The target is an RT0821/Lpp0805 family surface protein from Aeromonas.

Target sequence: MMRTLIPLLALWLAACANQNQPPLYQEMNEADVRLANQTLQQALQERSKGETLTWSNVENRHFGSITPLRTFRQQSGLYCRDYREDLYIGTRHQTWQDTACRHHSGRWLPLRG

Starting antibody Fv, with each chain numbered sequentially: VH: EVQLVESGGGLVQPGGSLRLSCAASGFTLSFYDMNWVRQAPGKGLEWVSYIGTTSTSTYYADSVKGRFTISRDNAKNSLYLQMNSLRAEDTAVYYCARPGVETPHSPGFFAIDYWGQGTLVTVSS VL: DIVMTQSPLSLPVTPGEPASISCRSSQSLNLFKIYIFLDWYLQKPGQSPQLLIYLASNRASGVPDRFSGSGSGTDFTLKISRVEAEDVGVYYCMQSLKRPTFGQGTRLEIK

Backbone model:
């Protein structure tokens, strides 16, 4: 009886929190964004599939990582890479996947943002 | 306060060389892509060159490729444009320019948000 | 290179009236789902250029809400809902899909 109430309440709380919780990246400050974007550029330029590159902001203890996944060439001729991004703020953690393609300037541009 | 101050402009004969400098303050230059943009007297804007943060990413307009070289010295917080084989059509005010700060929701990576006052280069015999 | 064509090249406006500036590119400036590599700049008399609009429709920090950008593909518009005296200057569109190129400029004047 107590186990049935706990699963229902836990599902309700988890579902509500997940659906109503804003994306963790909205809590990044300017320094976090700069570190994350520099890490993205370096990881996609230099790291092999599965080779994670991390960043940390020593002032607020936020940290994250970029893990390159497959590499492919888009129909436009641009080189693209899938990647996983992880973000840690306090005890909270969120993960995203996106694709970035290399602009003629050498900069990798996320497709979804 | 973000500031960009160009210097090194002047009068030079065709075929000559000139080196422009841009002193940056209020931000760490090594964290930003940088641009040179020029404007001939009474004319419109023309992009000249770009240098990325990853050290080897440089781009040039066709009109200057092979004659101009963009570089940076992060220890001096400075951007440079070496201009060789100068021509009369290179006469312009040259601006040092930096893109704005990115956010996770605003990937305007190439928009030029900060401009210096410019330095005049005159190529004339 | 991508050619950027602005019209009109000269735009006299009475204060308080709207103004509209067109920019057309020789090829689409769309990339993927979210990038439209078209920016707008204003150069006031005697000043360096300043960014007004980036990615076709986003106002830069500190730009009044009377400025708006729209368009995609090859056709873009900058609108000023009510022109003020401080809006005088030359307006440029720029593409950055490839090596950047500017339009010729549109001179906005008070008549």
């Amino acid at each position: 009886m107590m186990r049935t109430l706990i699963p229902l309440l836990a599902l309700w709380l988890a579902a509500c929190a997940n659906q109503n919780q804003p994306p963790l990246y909205q809590e990044m400050n300017e320094a976090d964004v700069r570190l994350a974007n520099q890490t993205l550029q370096q990881a996609l330029q230099e790291r092999s599939k599965g080779e994670t590159l991390t960043w940390s902001n020593v002032e607020n203890r936020h940290f994250g990582s970029i893990t390159p996944l497959r590499t492919f060439r888009q129909q436009s001729g641009l080189y693209c890479r899938d990647y996983r991004e992880d973000l840690y703020i306090g005890t909270r953690h969120q993960t995203w996947q996106d694709t970035a393609c290399r602009h003629h300037s050498g900069r990798w541009l996320p497709l979804r943002g | 306060e973000v500031q960009l101050v160009e210097s090194g402009g002047g009068l030079v004969q065709p075929g000559g060389s000139l080196r422009l400098s841009c002193a940056a303050s209020g931000f760490t230059l090594s964290f930003y892509d940088m641009n040179w943009v020029r404007q001939a007297p009474g004319k419109g804007l023309e992009w000249v060159s770009y240098i990325g943060t990853t050290s080897t990413s440089t781009y040039y307009a066709d009109s200057v490729k092979g004659r101009f070289t963009i570089s940076r010295d992060n220890a001096k917080n400075s951007l440079y444009l070496q201009m060789n084989s100068l021509r009369a059509e290179d006469t312009a005010v040259y601006y040092c320019a930096r893109p704005g700060v990115e956010t996770p929701h605003s990937p305007g990576f190439f928009a030029i948000d900060y401009w210096g006052q410019g330095t005049l280069v005159t190529v004339s015999s | 290179d991508i050619v950027m064509t602005q019209s009109p090249l000269s735009l006299p406006v009475t204060p308080g009236e709207p103004a509209s500036i067109s920019c057309r590119s020789s090829q689409s400036l769309n990339l993927f789902k979210i990038y439209i590599f078209l920016d707008w700049y204003l150069q006031k008399p005697g000043q360096s250029p300043q960014l007004l609009i980036y990615l076709a429709s986003n106002r830069a920090s500190g730009v009044p809400d009377r400025f708006s950008g729209s368009g995609s593909g090859t056709d873009f518009t900058l609108k000023i809902s009510r022109v003020e005296a401080e809006d005088v200057g030359v307006y440029y569109c720029m593409q950055s899909l490839k090596r950047p190129t500017f339009g010729q400029g549109t001179r906005l004047e008070i008549k």

All structures and binding outcomes here come from computation, and none has been measured.

## Mutant 1: light-chain F32P

Light-chain F32P is predicted to be very harmful. In the starting design, this CDR-L1 phenylalanine rests against target L78, C101 and L111, a largely hydrophobic patch. With proline, the complex cannot be modelled reliably. Losing the broad ring probably matters, and proline may also distort the loop. The starting design remains the current lead.

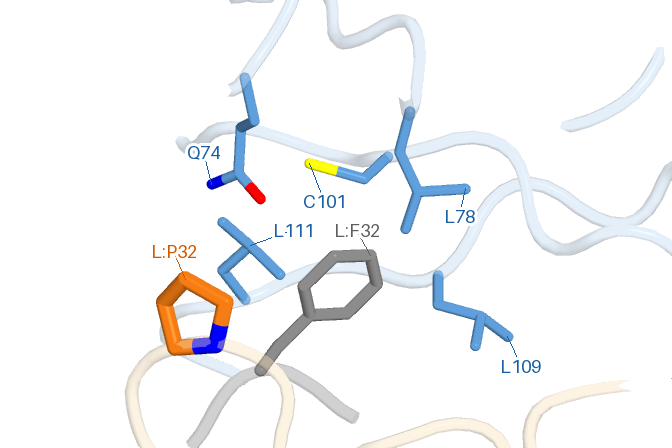
Light-chain F32P near target L78, C101 and L111, with the old side chain in gray, the new one in orange and target residues in blue. Dashes in these pictures mark polar contacts in a single prediction; some don't hold up in repeat predictions, and the text doesn't count them.

## Mutant 2: light-chain L97Q

The light-chain mutation L97Q is predicted to be harmless. In CDR-L3, the leucine uses its backbone to hydrogen-bond with target H103. Glutamine preserves that bond, and its backbone and that of light-chain K98 now also bond to target H104. These additions bring no evident benefit, and the mutation is not kept.

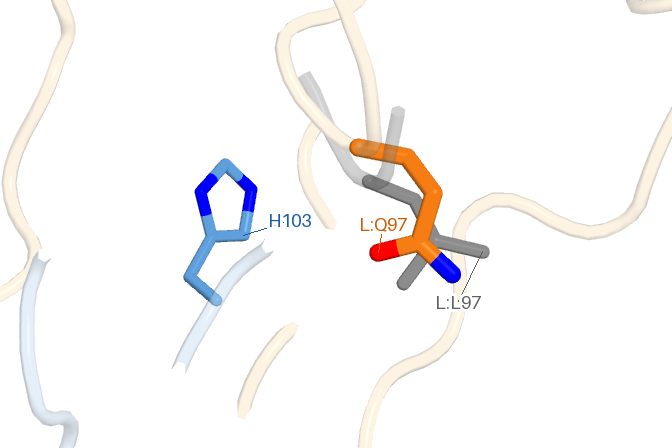
Light-chain L97Q beside target H103.

## Mutant 3: light-chain F37V

Shortening CDR-L1's side chain with light-chain F37V is predicted to be harmful. The phenylalanine lies against target L109, whereas valine makes no lasting contact, presumably because it is too short. The heavy chain shifts too: its P104 leaves target Y25 and V33 for A36, its T103 meets target V33, and its R98 comes close to the similarly charged target R34. The current lead keeps phenylalanine.

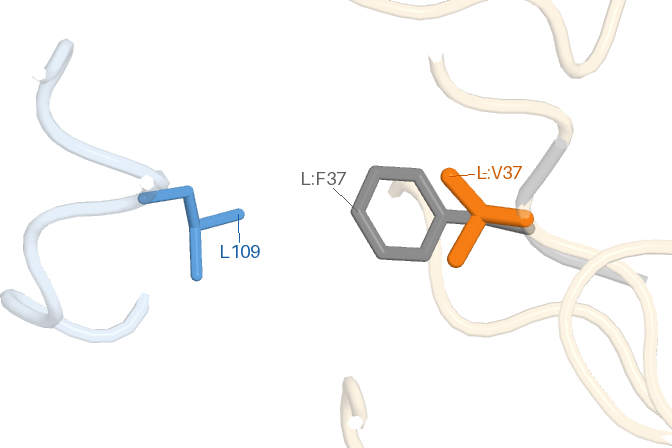
Light-chain F37V beside target L109.

## Mutant 4: heavy-chain F109Y

Heavy-chain F109Y, in CDR-H3, is predicted to be harmless. The phenylalanine touches target R107, L109 and P110. Tyrosine stays against R107 and hydrogen-bonds to it, but gives up L109 and P110. The polar gain may roughly offset the lost nonpolar contact, and the current lead is unchanged.

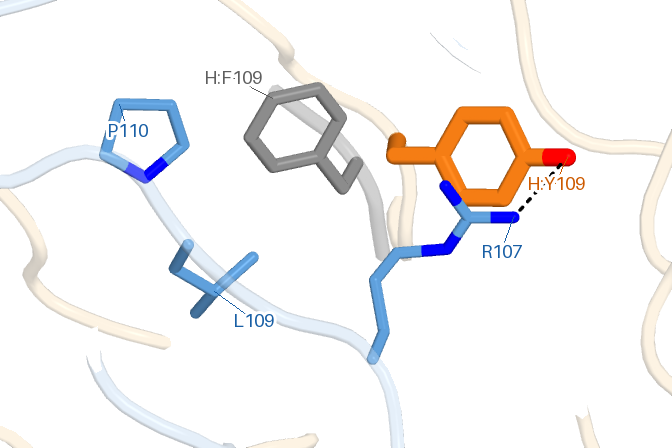
Heavy-chain F109Y with target R107, L109 and P110.

## Mutant 5: heavy-chain F109E

At the same position, heavy-chain F109E is predicted to be very harmful. Glutamate might seem a natural partner for target R107, but the ring's contacts with target R107, L109 and P110 give way to an uncertain binding arrangement. Since tyrosine is tolerated, the position seems to suit an aromatic ring better than a smaller, charged group. Phenylalanine stays.

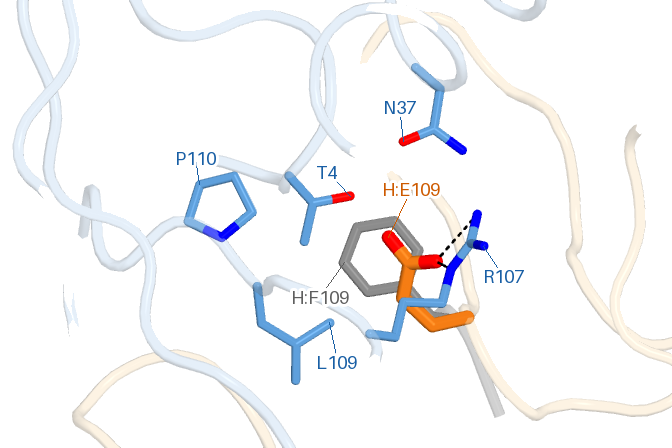
Heavy-chain F109E with target residues including R107, L109 and P110.

## Mutant 6: heavy-chain Y50A

The prediction for heavy-chain Y50A is that it is harmful. This CDR-H2 tyrosine sits against S105 in a target loop, and alanine has no stable contact. Heavy-chain Y59 also loses its hydrogen bond to the backbone of target H104, while heavy-chain P104 picks up target M28. The tyrosine may therefore both cover the loop and support its neighbour, and it is retained.

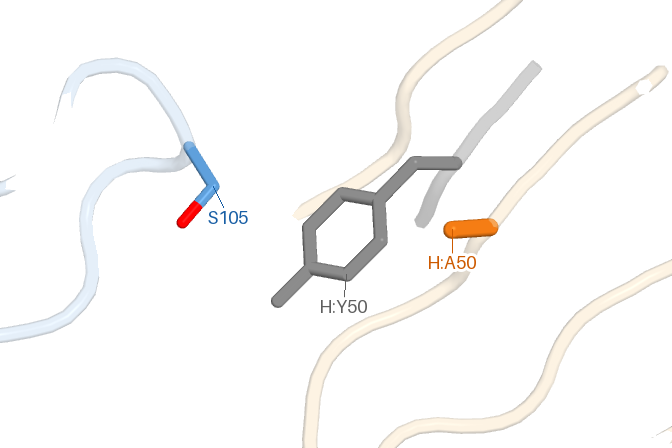
Heavy-chain Y50A beside target S105.

## Mutant 7: light-chain L97Y

Light-chain L97Y is predicted to be harmless. Tyrosine makes the same backbone hydrogen bond to target H103 as leucine. With leucine, glutamine and tyrosine all faring alike, this position appears to contribute through its main chain. The starting design is still the current lead.

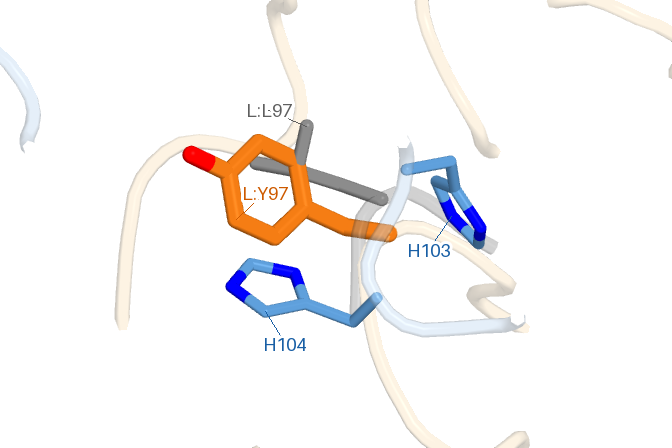
Light-chain L97Y with target H103 and H104.

## Mutant 8: light-chain I34R

In CDR-L1, light-chain I34R is predicted to be helpful. The isoleucine touches target L111 and R112. Arginine remains against R112 and adds a hydrogen bond to the backbone of target P110. A long side chain with a hydrogen-donating tip is well suited to reaching a backbone carbonyl, which may outweigh having another positive charge nearby. This mutant becomes the current lead.

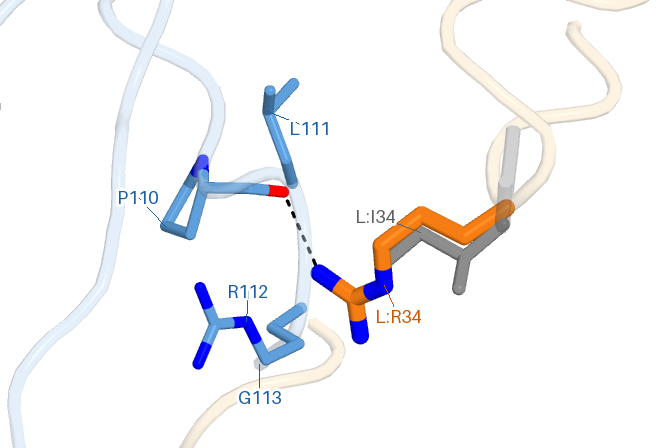
Light-chain I34R with target P110, L111, R112 and G113.

## Mutant 9: light-chain L31F

Added to that lead, light-chain L31F is predicted to be helpful. The CDR-L1 leucine only grazes target H103 and L109. Phenylalanine settles against them and extends to target L78 and C101, so the larger ring probably fills space that leucine leaves open over these strands. A backbone hydrogen bond from light-chain L97 to target H104 is lost along the way. The current lead now carries light-chain L31F and I34R.

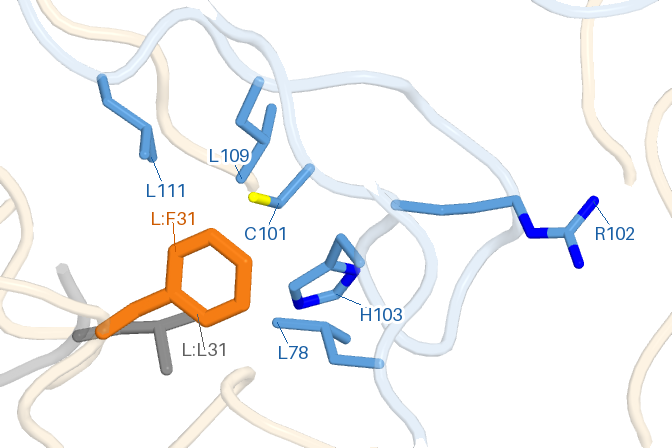
Light-chain L31F with target residues including L78, C101, H103 and L109.

## Mutant 10: heavy-chain T103R

Heavy-chain T103R is predicted to be very harmful. In the current lead, this CDR-H3 threonine nestles against V33 on a target helix. The mutant yields no dependable model of the complex, so its contacts cannot explain the result. Arginine may be too bulky here, or may be repelled by target R34. The mutation is dropped.

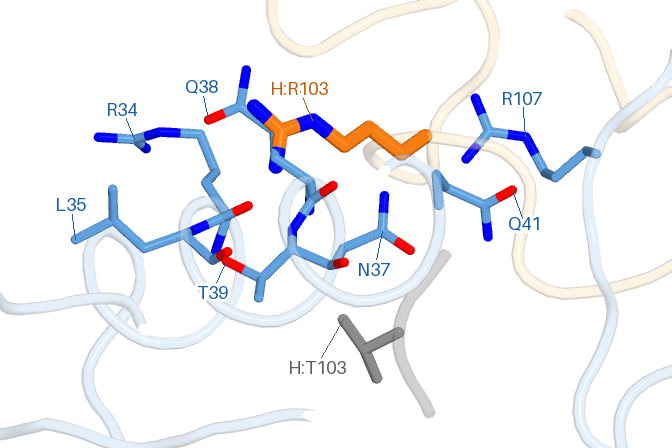
Heavy-chain T103R, with the mutant laid onto the earlier design's pose, near target residues including R34, N37 and Q38.

## Mutant 11: light-chain Y35R

Putting arginine into CDR-L1 through light-chain Y35R is predicted to be very harmful. The tyrosine lies across target L109 and P110 and hydrogen-bonds to the P110 backbone. Arginine keeps the bond but loses the packing. In addition, light-chain R34 loses its own bond to target P110, and heavy-chain F110 leaves target L109, although heavy-chain E102 gains a hydrogen bond to target N37. A hydrogen bond alone apparently cannot replace the ring, and tyrosine stays.

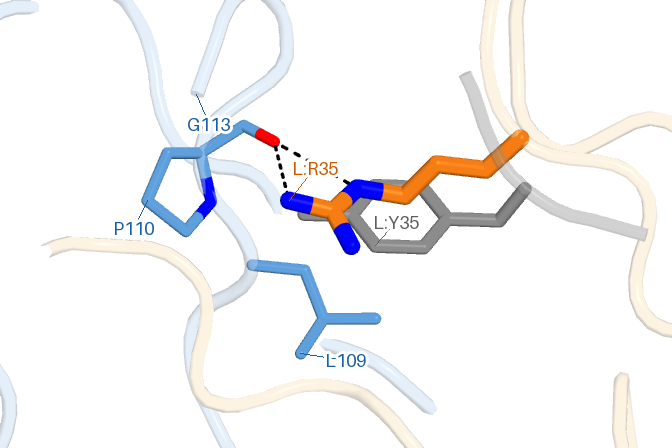
Light-chain Y35R with target L109, P110 and G113.

## Mutant 12: light-chain F32M

Light-chain F32M is predicted to be harmful. In the current lead, the phenylalanine contacts target Q74, L78, C101 and L111, and methionine reaches the same residues, so the contacts do not account for the difference. Together with the proline mutant, this suggests that a flat, rigid aromatic ring fits the patch better than a flexible chain or a small ring. The mutation is not adopted.

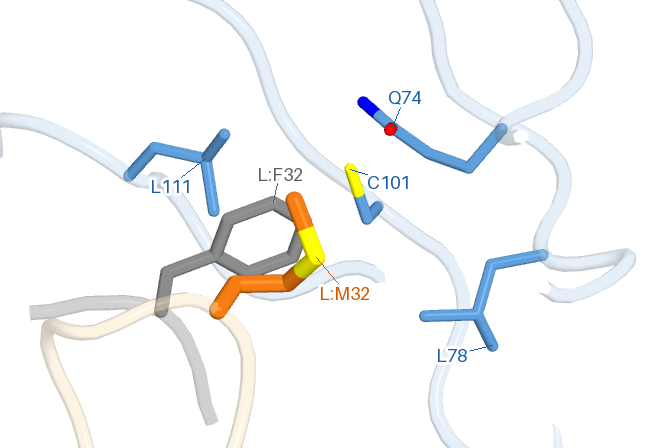
Light-chain F32M with target Q74, L78, C101 and L111.

## Mutant 13: light-chain Y35Q

The mutation light-chain Y35Q is predicted to be very harmful. Tyrosine supplies packing against target L109 and P110 and a bond to the P110 backbone, whereas with glutamine the antibody cannot be placed with any certainty. Because neutral glutamine and charged arginine both fare badly, the missing ring is a likelier common cause than charge. The current lead stands.

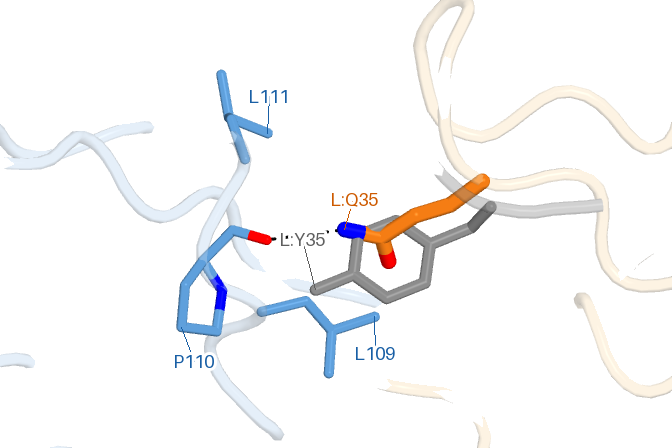
Light-chain Y35Q with target L109, P110 and L111.

## Mutant 14: heavy-chain T56R

For heavy-chain T56R, the predicted effect is harmless. Neither threonine nor arginine at this CDR-H2 position holds a consistent contact with the target, which probably explains the tolerance. Heavy-chain Y32 loses its contact with target R34 at no clear cost. The mutation is not carried forward.

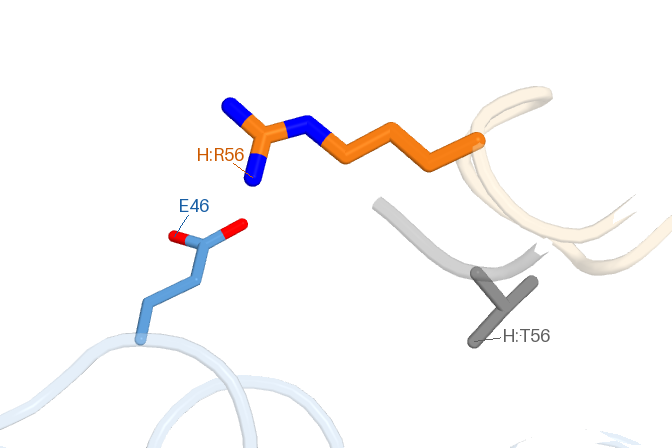
Heavy-chain T56R, with the old binder laid onto the new pose, shown with target E46.

## Mutant 15: heavy-chain T53S

Heavy-chain T53S, in CDR-H2, is predicted to be harmless. Threonine only brushes target R107, while serine hydrogen-bonds to it. Meanwhile, heavy-chain F110 loses contact with target L109. The gain and the loss may cancel, and the current lead keeps threonine.

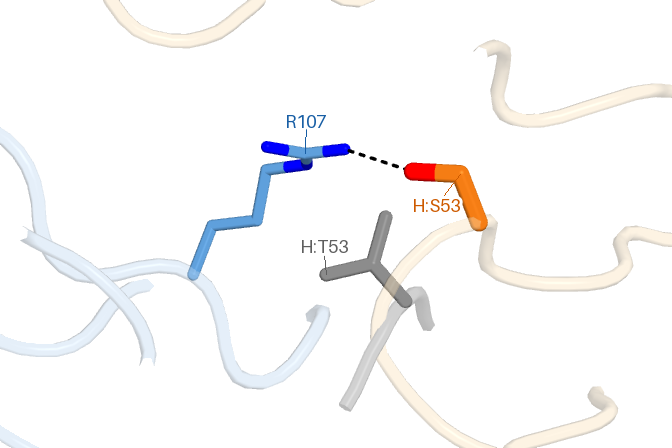
Heavy-chain T53S beside target R107.

## The final design

The best design overall is mutant 9, which combines light-chain L31F and I34R. It is predicted to bind far better than the starting design, and its interface is modelled with confidence.

Final sequence: VH: EVQLVESGGGLVQPGGSLRLSCAASGFTLSFYDMNWVRQAPGKGLEWVSYIGTTSTSTYYADSVKGRFTISRDNAKNSLYLQMNSLRAEDTAVYYCARPGVETPHSPGFFAIDYWGQGTLVTVSS VL: DIVMTQSPLSLPVTPGEPASISCRSSQSLNFFKRYIFLDWYLQKPGQSPQLLIYLASNRASGVPDRFSGSGSGTDFTLKISRVEAEDVGVYYCMQSLKRPTFGQGTRLEIK

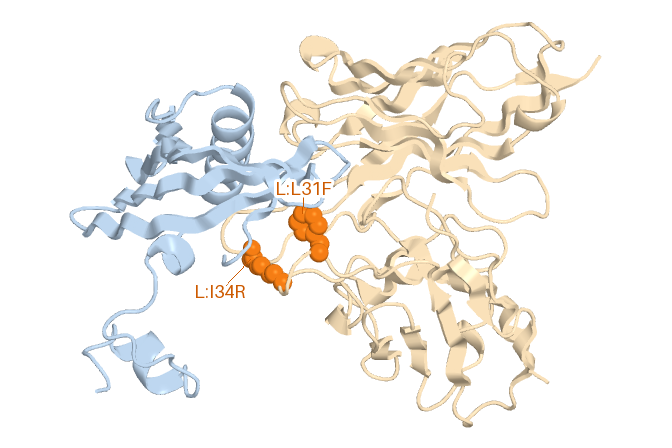
The whole final complex, with the target in pale blue, the binder in pale orange and the side chains that differ from the start as orange spheres.

## What this target wants from a binder

The predictions favor aromatic rings over the target surface formed by L78, C101, H103, L109, P110 and L111. CDR-L1 supplies most of them, with phenylalanine at light-chain 31, 32 and 37 and tyrosine at light-chain 35, while heavy-chain F110 covers the adjoining area. At the edge, they favor arginine at light-chain 34, which joins light-chain Y35 in hydrogen-bonding to the backbone of target P110.

Around target H104 and S105, the predictions favor keeping heavy-chain Y50. Heavy-chain Y59 also contacts this loop, and heavy-chain D33 forms a salt bridge with target R107, though neither is tested by mutation. Heavy-chain 109 accepts phenylalanine or tyrosine, and the compact threonine at heavy-chain 103 suits the helix at target V33. Light-chain 97, which bonds through its backbone, tolerates the substitutions tried, as do heavy-chain 53 and 56.

The predictions argue against trading interface rings for small, flexible or charged side chains, against proline at light-chain 32, and against arginine at heavy-chain 103. An extra hydrogen bond does not guarantee a predicted gain, particularly when nonpolar contact is lost with it.